# Design review: an antibody Fv against an ArsR family regulator

The target was an ArsR family transcriptional regulator from Actinomycetota.

Target sequence: MSRTLATIECAPASSAQLMSAAEAELLANLLKALADPVRLRLLRLVAESPGTTACGCHLPAALGISQPTLSHHLKKLIDAGLLIREQRGRWAHYRLASTSLDPVQGLLDTCR

Starting Fv, numbered sequentially along each chain: VH: QVQLQQSGPRLVRPSQTLSLTCAISGDSIDEDFVSWSWIRQSPSRGLEWLGRTLFDDDDDNDYAVSVKSRITVNPDTSRNQFTLQLNSVTPEDTALYYCARFEYTSYSFGIWGQGTLVTVSS VL: QSALTQPASVSGSPGQSITISCTGTSSIVGFFKFLSWYQQHPDKAPKVLLYEASKPSSGVSSRFSGSKSGNTASLTISGLQAEDQADYHCSSYLGGEYTVFGGGTKLTVL

A model of the two together, with the target as the first chain:
């Protein structure tokens, strides 16, 4: 008795299902900005502040870091478009950019 | 007020390097929470962002993919200026080149240089 | 092509209102944030009019207004004047390394 193994036909990937190279690059850059314990704590602190805005004057003490260290992490989040720097008088404030994490949420929803 | 003054040659031959300079007055190249960019404009491509000075210590994102293998943007803090170097130019690099300051308070280019028309031809 | 699509030209008569659209592609939904509008007169550098879709830059007339819904942003110019004749560009900051520009719209004042 001979048994032929079933051939698994490889269906071509739909362009609607494959993330474009441009979209993948942008999402990876966003995820790199999040991939740091200080930046995660900083982002959450801003998001939980009134009006999703934190004064730069309070952040070093709240995070237990120096001003140069804070500046480094703020630049990473701002470059990724996660925070907006607003000058309010003599103090800079940092506001959470709404919808900035929607691409990450969309990816995670796909993986559920 | 902040002003950007461009200089550099207007004619470059194919395969050579296009070199432009942008001098900054009224601001420091080291100002936090801005970045300094080169943008070009042509009839076929419109406005096209090319690259910037380093904003942070990670340089992966400083250049447009289309020119990344050929471009360098360098700050010169002692002269308060920055430069564009675009290697191996072709006639497709003929464009009006601008330097501009990117402002992270608005995520827009608020200050522009006067523009330099660069022609790449034999 | 450009991730942001604009009409190539629009026209209007003095005193009218006109609208210029800027539409993102669906393949980059959610990345079109920090949308800006620029005005460019002949032989001049672009000048930012609006940022964050609708916020006026310093010194910009209230005749310029903007909105964004889904993947489409609109620049509206009310009370059209002869000096509004210019090219208009939209742009978006995509995070990290990218500012993208629309193809531009030439406004003719009749």
């Amino acid at each position: 008795m001979s048994r032929t193994l079933a051939t698994i036909e490889c269906a071509p990937a739909s362009s609607a299902q494959l993330m474009s190279a441009a979209e993948a690059e942008l999402l990876a850059n966003l995820l790199k900005a999040l991939a740091d314990p200080v930046r995660l704590r900083l982002l959450r602190l801003v998001a939980e502040s009134p009006g999703t805005t934190a004064c730069g004057c309070h952040l070093p003490a709240a995070l237990g870091i120096s001003q140069p260290t804070l500046s480094h992490h703020l630049k990473k989040l701002i470059d990724a478009g996660l925070l907006i720097r607003e000058q309010r008088g003599r103090w800079a404030h940092y506001r959470l950019a709404s919808t900035s994490l929607d691409p990450v949420q969309g990816l995670l929803d796909t993986c559920r | 007020q902040v002003q950007l003054q461009q200089s550099g040659p207007r004619l470059v031959r194919p395969s050579q390097t296009l070199s432009l300079t942008c001098a900054i007055s009224g601001d420091s190249i080291d100002e936090d929470f801005v970045s300094w960019s080169w943008i070009r404009q042509s009839p076929s491509r419109g406005l096209e962002w090319l690259g910037r000075t380093l904003f942070d210590d990670d340089d992966d994102n400083d250049y447009a993919v289309s020119v990344k293998s050929r471009i360098t943007v360098n700050p010169d803090t002692s002269r308060n200026q920055f430069t564009l170097q675009l290697n191996s130019v072709t006639p497709e690099d003929t464009a009006l080149y601008y330097c501009a300051r990117f402002e992270y308070t608005s995520y827009s280019f608020g200050i522009w240089g006067q523009g330099t028309l660069v022609t790449v031809s034999s | 092509q450009s991730a942001l699509t604009q009409p190539a030209s629009v026209s209007g008569s003095p005193g009218q209102s006109i609208t210029i659209s800027c539409t993102g592609t669906s393949s980059i939904v959610g990345f079109f944030k920090f949308l800006s509008w620029y005005q460019q007169h002949p032989d001049k550098a672009p000048k930012v009019l609006l940022y964050e879709a609708s916020k006026p830059s310093s010194g910009v007339s209230s005749r310029f207004s903007g909105s964004k819904s889904g993947n489409t942003a609109s620049l509206t110019i009310s009370g059209l004047q002869a000096e509004d004749q210019a090219d208009y560009h939209c742009s978006s900051y995509l995070g990290g390394e990218y500012t993208v520009f629309g193809g531009g719209t030439k406004l003719t004042v009749l």

All structures and effects on binding were computed rather than measured.

## Trial 1: heavy-chain D60Y, light-chain E52I

Heavy-chain D60Y with light-chain E52I was computed to be strongly unfavorable, and the starting design remained the incumbent. Heavy-chain D60 in CDR-H2 had formed a salt bridge with target K32, and light-chain E52 in CDR-L2 with target R95. The variant could not be placed reliably on the target, so neither its contacts nor the responsible mutation could be identified.

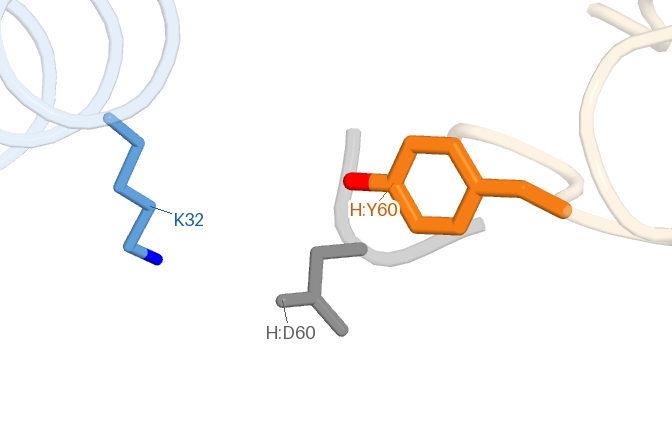
Heavy-chain D60Y near target K32, with the variant laid onto the earlier pose (old side chain gray, new orange, target residues blue). Here and below, any dashes link polar atoms that lie close in one sampled model; only those that persist from model to model count as bonds in the text.

## Trial 2: heavy-chain Y104F, light-chain E97G

Together, heavy-chain Y104F and light-chain E97G were computed to be strongly favorable and became part of the incumbent. In CDR-H3, Y104 had packed against target I78 and hydrogen-bonded to target D79; phenylalanine gave up the bond and lay against both residues. In CDR-L3, E97 had sat near target E25, whereas glycine only grazed target D79. Relief of charge repulsion and better ring packing were both plausible causes, but were not separated.

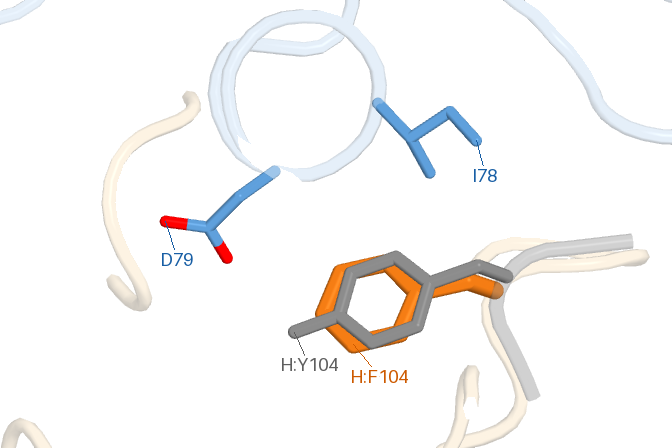
Heavy-chain Y104F with target I78 and D79.

## Trial 3: light-chain F31V

Light-chain F31V was computed to be about neutral and was not kept. The CDR-L1 phenylalanine had covered a hydrophobic patch of target L26, L27 and P103, while the shorter valine made no lasting contact. This packing apparently contributed less than its chemistry suggested.

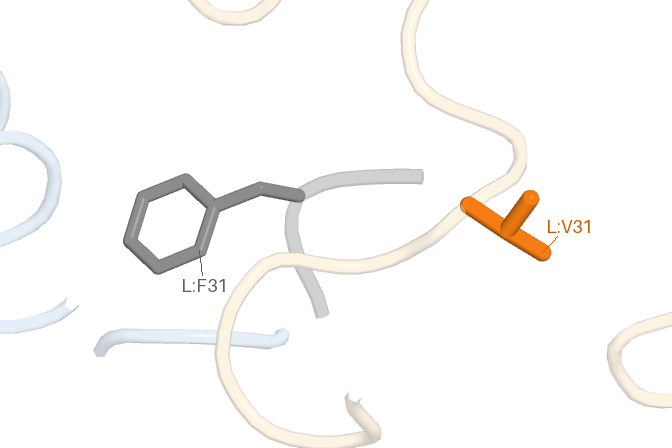
Light-chain F31V, with the old binder laid onto the new pose and no target residue near enough to draw.

## Trial 4: heavy-chain D58T

The computed effect of heavy-chain D58T was unfavorable, so the incumbent stood. D58 in CDR-H2 had formed a salt bridge with K76 on a target helix, and threonine made no stable contact in its place. Losing the negative charge opposite this lysine was the likely cost.

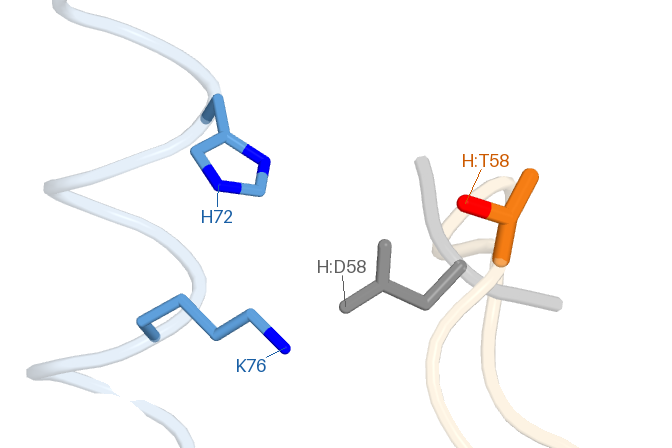
Heavy-chain D58T with target H72 and K76.

## Trial 5: light-chain F31Y, P56R, Y98L

Light-chain F31Y, P56R and Y98L left predicted binding about unchanged, and the set was dropped. Y31 left the patch of target L26, L27 and P103 and only brushed target A22. In CDR-L3, L98 lost the tyrosine's packing against target L26, while position 56 in CDR-L2 had no regular contact before or after. Packing in this region again appeared expendable.

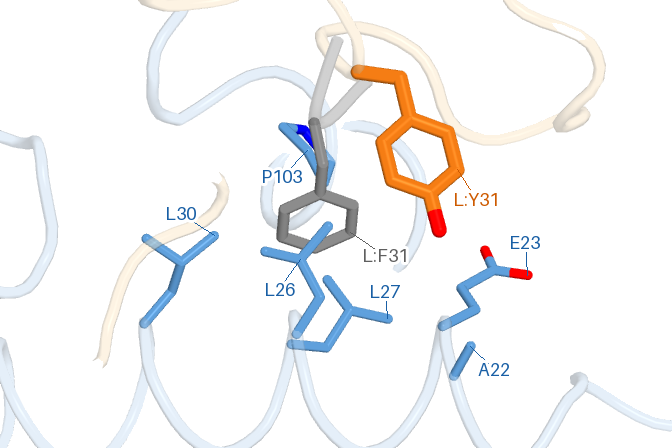
Light-chain F31Y with target A22, E23, L26, L27, L30 and P103.

## Trial 6: heavy-chain D56N, T105D, light-chain P56R

Combining heavy-chain D56N and T105D with light-chain P56R was computed to be favorable, and all three entered the incumbent. Heavy-chain D56 in CDR-H2 had skimmed target K75 and K76; asparagine skimmed only K76. CDR-H3 position 105 stayed in marginal contact with target R85, and light-chain R56 did not engage the target. An aspartate near that arginine may have helped electrostatically, but the contacts did not explain the gain.

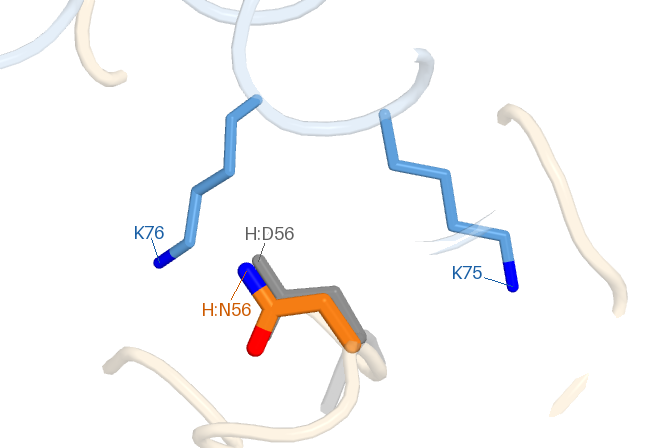
Heavy-chain D56N with target K75 and K76.

## Trial 7: heavy-chain L54K, D58E, light-chain Y98A

Heavy-chain L54K and D58E with light-chain Y98A were computed to be roughly neutral, leaving the incumbent in place. E58 preserved the salt bridge to target K76 and also packed against it, consistent with charge mattering more than length. K54 in CDR-H2 lost a faint contact with target D79, as did A98 with target E25 and N29. Nearby, heavy-chain F55 gained packing against target K75 and D79 while heavy-chain D57 lost target H72, so gains and losses may have cancelled.

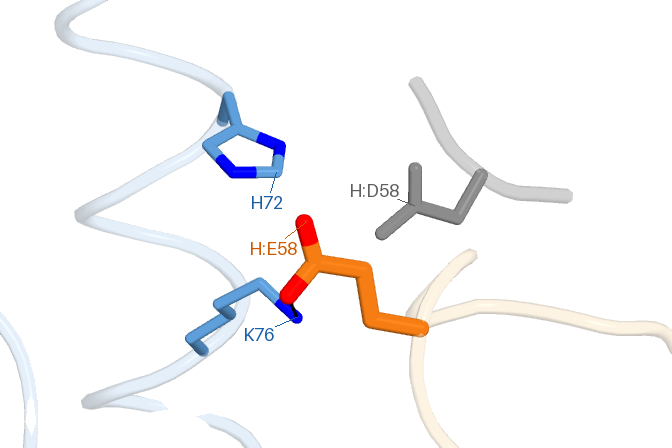
Heavy-chain D58E with target H72 and K76, the old binder laid onto the new pose.

## Trial 8: heavy-chain D60Q, F104N, light-chain I28L

The set of heavy-chain D60Q, heavy-chain F104N and light-chain I28L was computed to be unfavorable and was discarded. D60, by now paired with target K76, lost that salt bridge, and glutamine merely grazed target D79. N104 still packed against target I78 but no longer against D79. In CDR-L1, L28 lost the isoleucine's contact with target L26. Each mutation removed something, so none could be singled out.

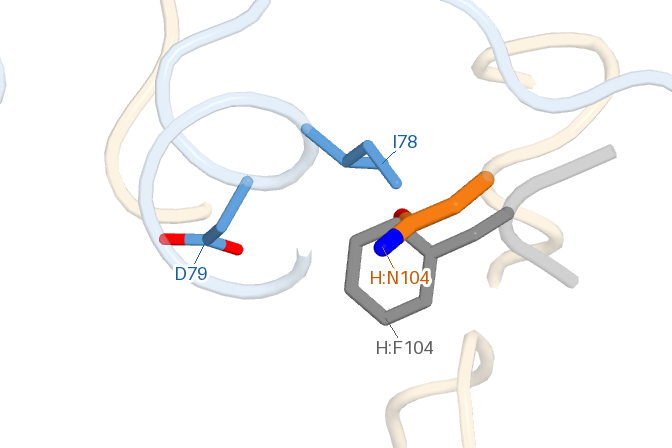
Heavy-chain F104N with target I78 and D79.

## Trial 9: light-chain Y93N

On its own, light-chain Y93N was computed to be strongly unfavorable, and tyrosine stayed. This CDR-L3 residue had packed against target D79 and hydrogen-bonded to both its side chain and its backbone. Asparagine kept none of this, probably because its polar group could not reach as far. New packing of light-chain F34 against target A97 did not make up the loss.

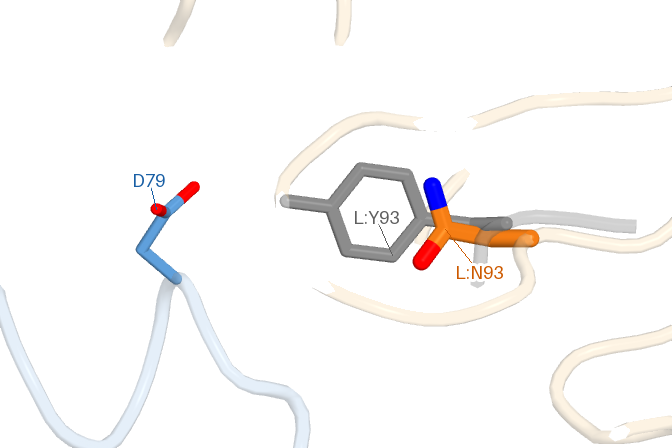
Light-chain Y93N with target D79.

## Trial 10: light-chain F31Y

Tested alone, light-chain F31Y made little computed difference and was not adopted. Tyrosine did not maintain the phenylalanine's packing against target L26, L27 and P103. Light-chain K33 gained a hydrogen bond to the backbone of target A80, while heavy-chain Y107 lost its packing against target G81. As with valine, leaving the hydrophobic patch carried no clear predicted cost.

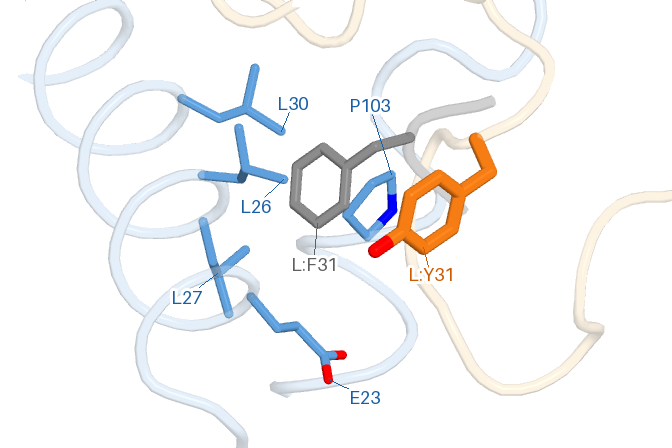
Light-chain F31Y with target E23, L26, L27, L30 and P103.

## Trial 11: light-chain Y93F

Light-chain Y93F was computed to be unfavorable, and the incumbent held. The ring still rested against target D79, but without the hydroxyl its hydrogen bonds to that residue disappeared. Light-chain F34 again picked up target A97. The penalty was smaller than with asparagine, suggesting that the ring and the hydroxyl each contributed.

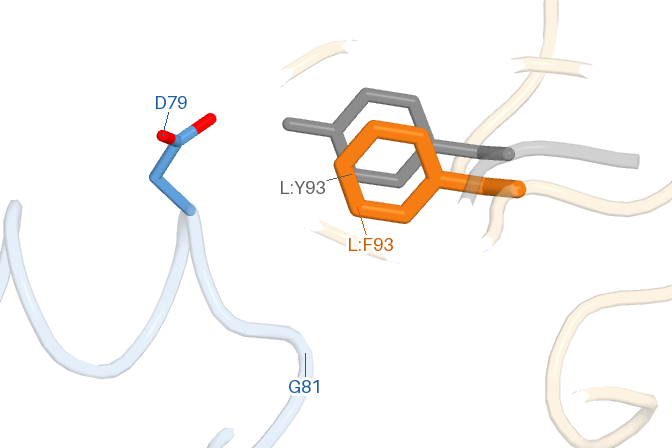
Light-chain Y93F with target D79 and G81.

## Trial 12: heavy-chain Y107H

For heavy-chain Y107H the computed effect was about neutral, so tyrosine was retained. Y107 in CDR-H3 had hydrogen-bonded to the backbone of target I78 and L83 and packed against target G81; histidine kept only the bond to I78. New salt bridges, from heavy-chain D105 to target R85 and from light-chain K55 to target E86, may have compensated.

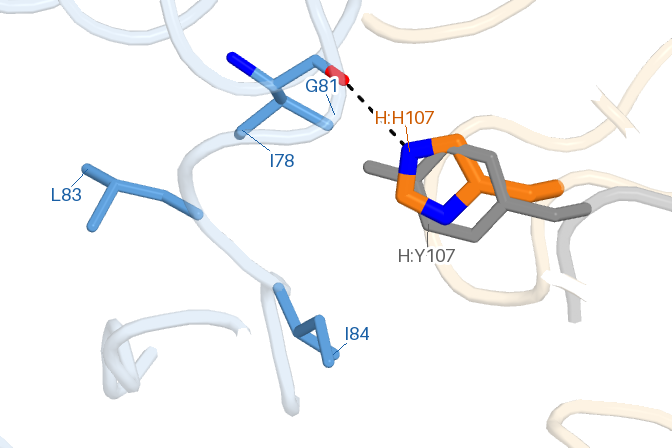
Heavy-chain Y107H with target I78, G81, L83 and I84.

## Trial 13: light-chain S27Q, G97T

Pairing light-chain S27Q with G97T was computed to be unfavorable, and neither was kept. Both positions had been in only faint contact. Now Q27 in CDR-L1 packed against target E23, and T97 hydrogen-bonded to target N29. However, light-chain F31 lost target L27 and P103, and light-chain K33 moved from target S100 to A97. The larger side chains may have disturbed the loops, though the contacts gave no clear cause.

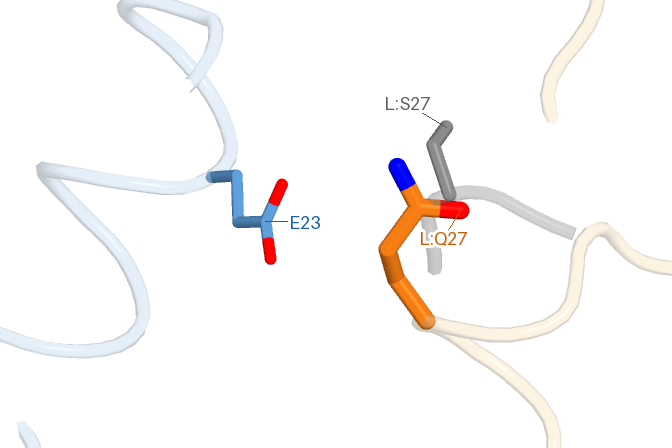
Light-chain S27Q with target E23, the old binder laid onto the new pose.

## Trial 14: light-chain F34Y, Y93F, G97N

Light-chain F34Y, Y93F and G97N were computed to be strongly unfavorable together and were rejected. Y34 in CDR-L1 kept its packing against target G81 and I84 and added a hydrogen bond to the G81 backbone. F93 again lacked the hydrogen bonds to target D79, and N97 lost glycine's slight contact there. Among other shifts, heavy-chain D57 lost target H72 and heavy-chain D59 gained a salt bridge to target K76. The penalty exceeded that of Y93F alone, suggesting an added cost from one or both accompanying mutations.

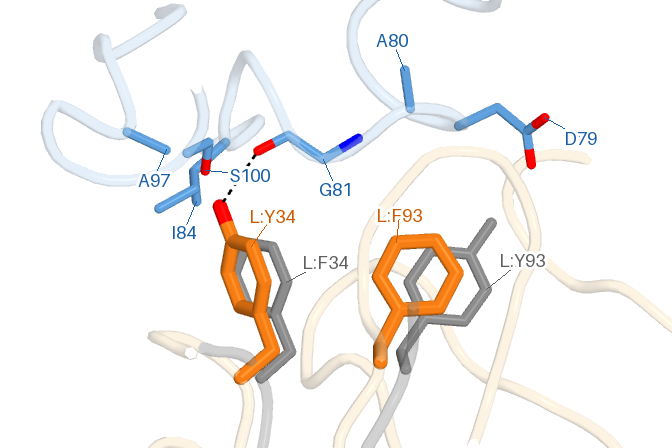
Light-chain F34Y and Y93F with target D79, A80, G81, I84, A97 and S100.

## Trial 15: heavy-chain F33M, D57N, D105R

With heavy-chain F33M, D57N and D105R, the computed result was unfavorable and the incumbent was unchanged. M33 in CDR-H1 kept target I78 and R85 but lost the ring's contact with target K75. N57 in CDR-H2 lost the hydrogen bond and packing with target H72. R105 no longer touched target R85, possibly through charge repulsion. Any of these could have contributed.

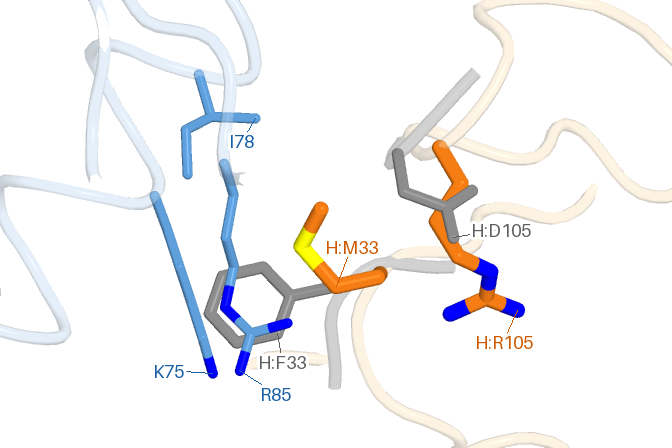
Heavy-chain F33M and D105R with target K75, I78 and R85.

## Trial 16: light-chain E52M

Light-chain E52M was computed to be favorable and joined the incumbent. By this stage the CDR-L2 glutamate had no salt bridge to target R95 and only grazed that residue and target I84. Methionine grazed I84 alone. A nonpolar side chain may have been easier to desolvate beside this strand isoleucine, but such slight contacts left the reason uncertain.

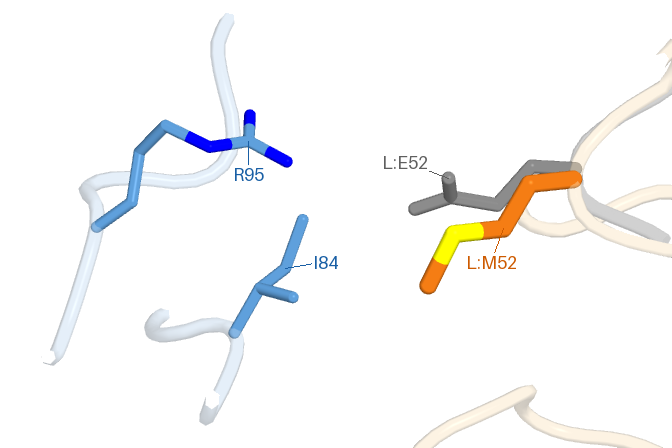
Light-chain E52M with target I84 and R95.

## Trial 17: heavy-chain R52I, N56S, light-chain Y93K

Heavy-chain R52I and N56S with light-chain Y93K were computed to be strongly unfavorable and were not retained. I52 in CDR-H2 reduced the arginine's salt bridge with target D79 to a glancing contact, and S56 lost touch with target K76. K93 packed against target D79 and formed its own salt bridge. However, the pose shifted, bringing heavy-chain D62 near the like-charged target D79 and separating heavy-chain D57 from target H72. Relocating the positive charge apparently could not replace the original arginine and tyrosine arrangement.

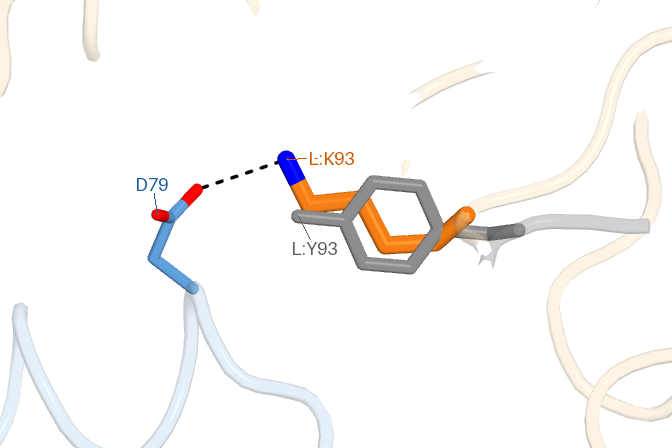
Light-chain Y93K with target D79.

## The final design

The best design was the incumbent from trial 16, carrying heavy-chain D56N, Y104F and T105D and light-chain E52M, P56R and E97G. It was computed to be far more favorable than the start, with a confidently predicted interface.

Final sequence: VH: QVQLQQSGPRLVRPSQTLSLTCAISGDSIDEDFVSWSWIRQSPSRGLEWLGRTLFNDDDDNDYAVSVKSRITVNPDTSRNQFTLQLNSVTPEDTALYYCARFEFDSYSFGIWGQGTLVTVSS VL: QSALTQPASVSGSPGQSITISCTGTSSIVGFFKFLSWYQQHPDKAPKVLLYMASKRSSGVSSRFSGSKSGNTASLTISGLQAEDQADYHCSSYLGGGYTVFGGGTKLTVL

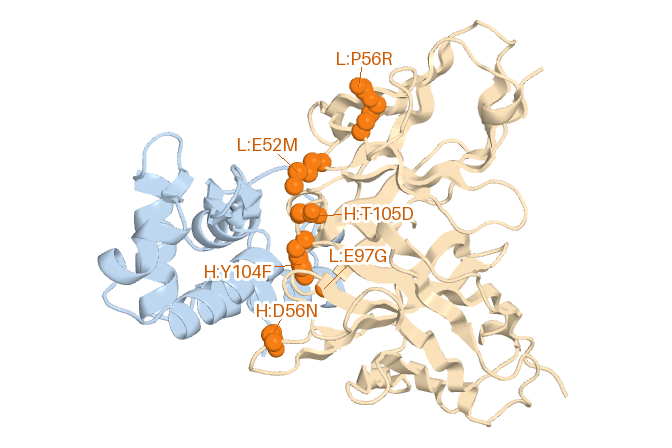
The final complex, with the target pale blue, the binder pale orange and side chains that differ from the start as orange spheres.

## What this target wants from a binder

The predictions favored an interface centered on the target helix bearing K75, K76, I78 and D79. Target D79 was held by light-chain Y93, the light-chain G96 backbone and heavy-chain R52. Tyrosine at light-chain 93 had the clearest support, while the arginine was only changed in combination. Target K76 favored an acid at heavy-chain 58. Heavy-chain D60 also paired with that lysine, heavy-chain D32 paired with target K75, and the rings of heavy-chain F33 and F104 covered target I78.

At the edges, the predictions favored methionine over glutamate at light-chain 52. Glycine at light-chain 97 and the other retained mutations were supported only in groups. Light-chain 31 tolerated valine or tyrosine, and heavy-chain 107 tolerated histidine, without predicted gain.

The predictions argued against removing the ring or hydroxyl of light-chain Y93, neutralizing heavy-chain D58 and, less directly, placing acids near target E25 or D79. Added contacts alone were a poor guide, since several variants gained a hydrogen bond or salt bridge and were still computed to be unfavorable.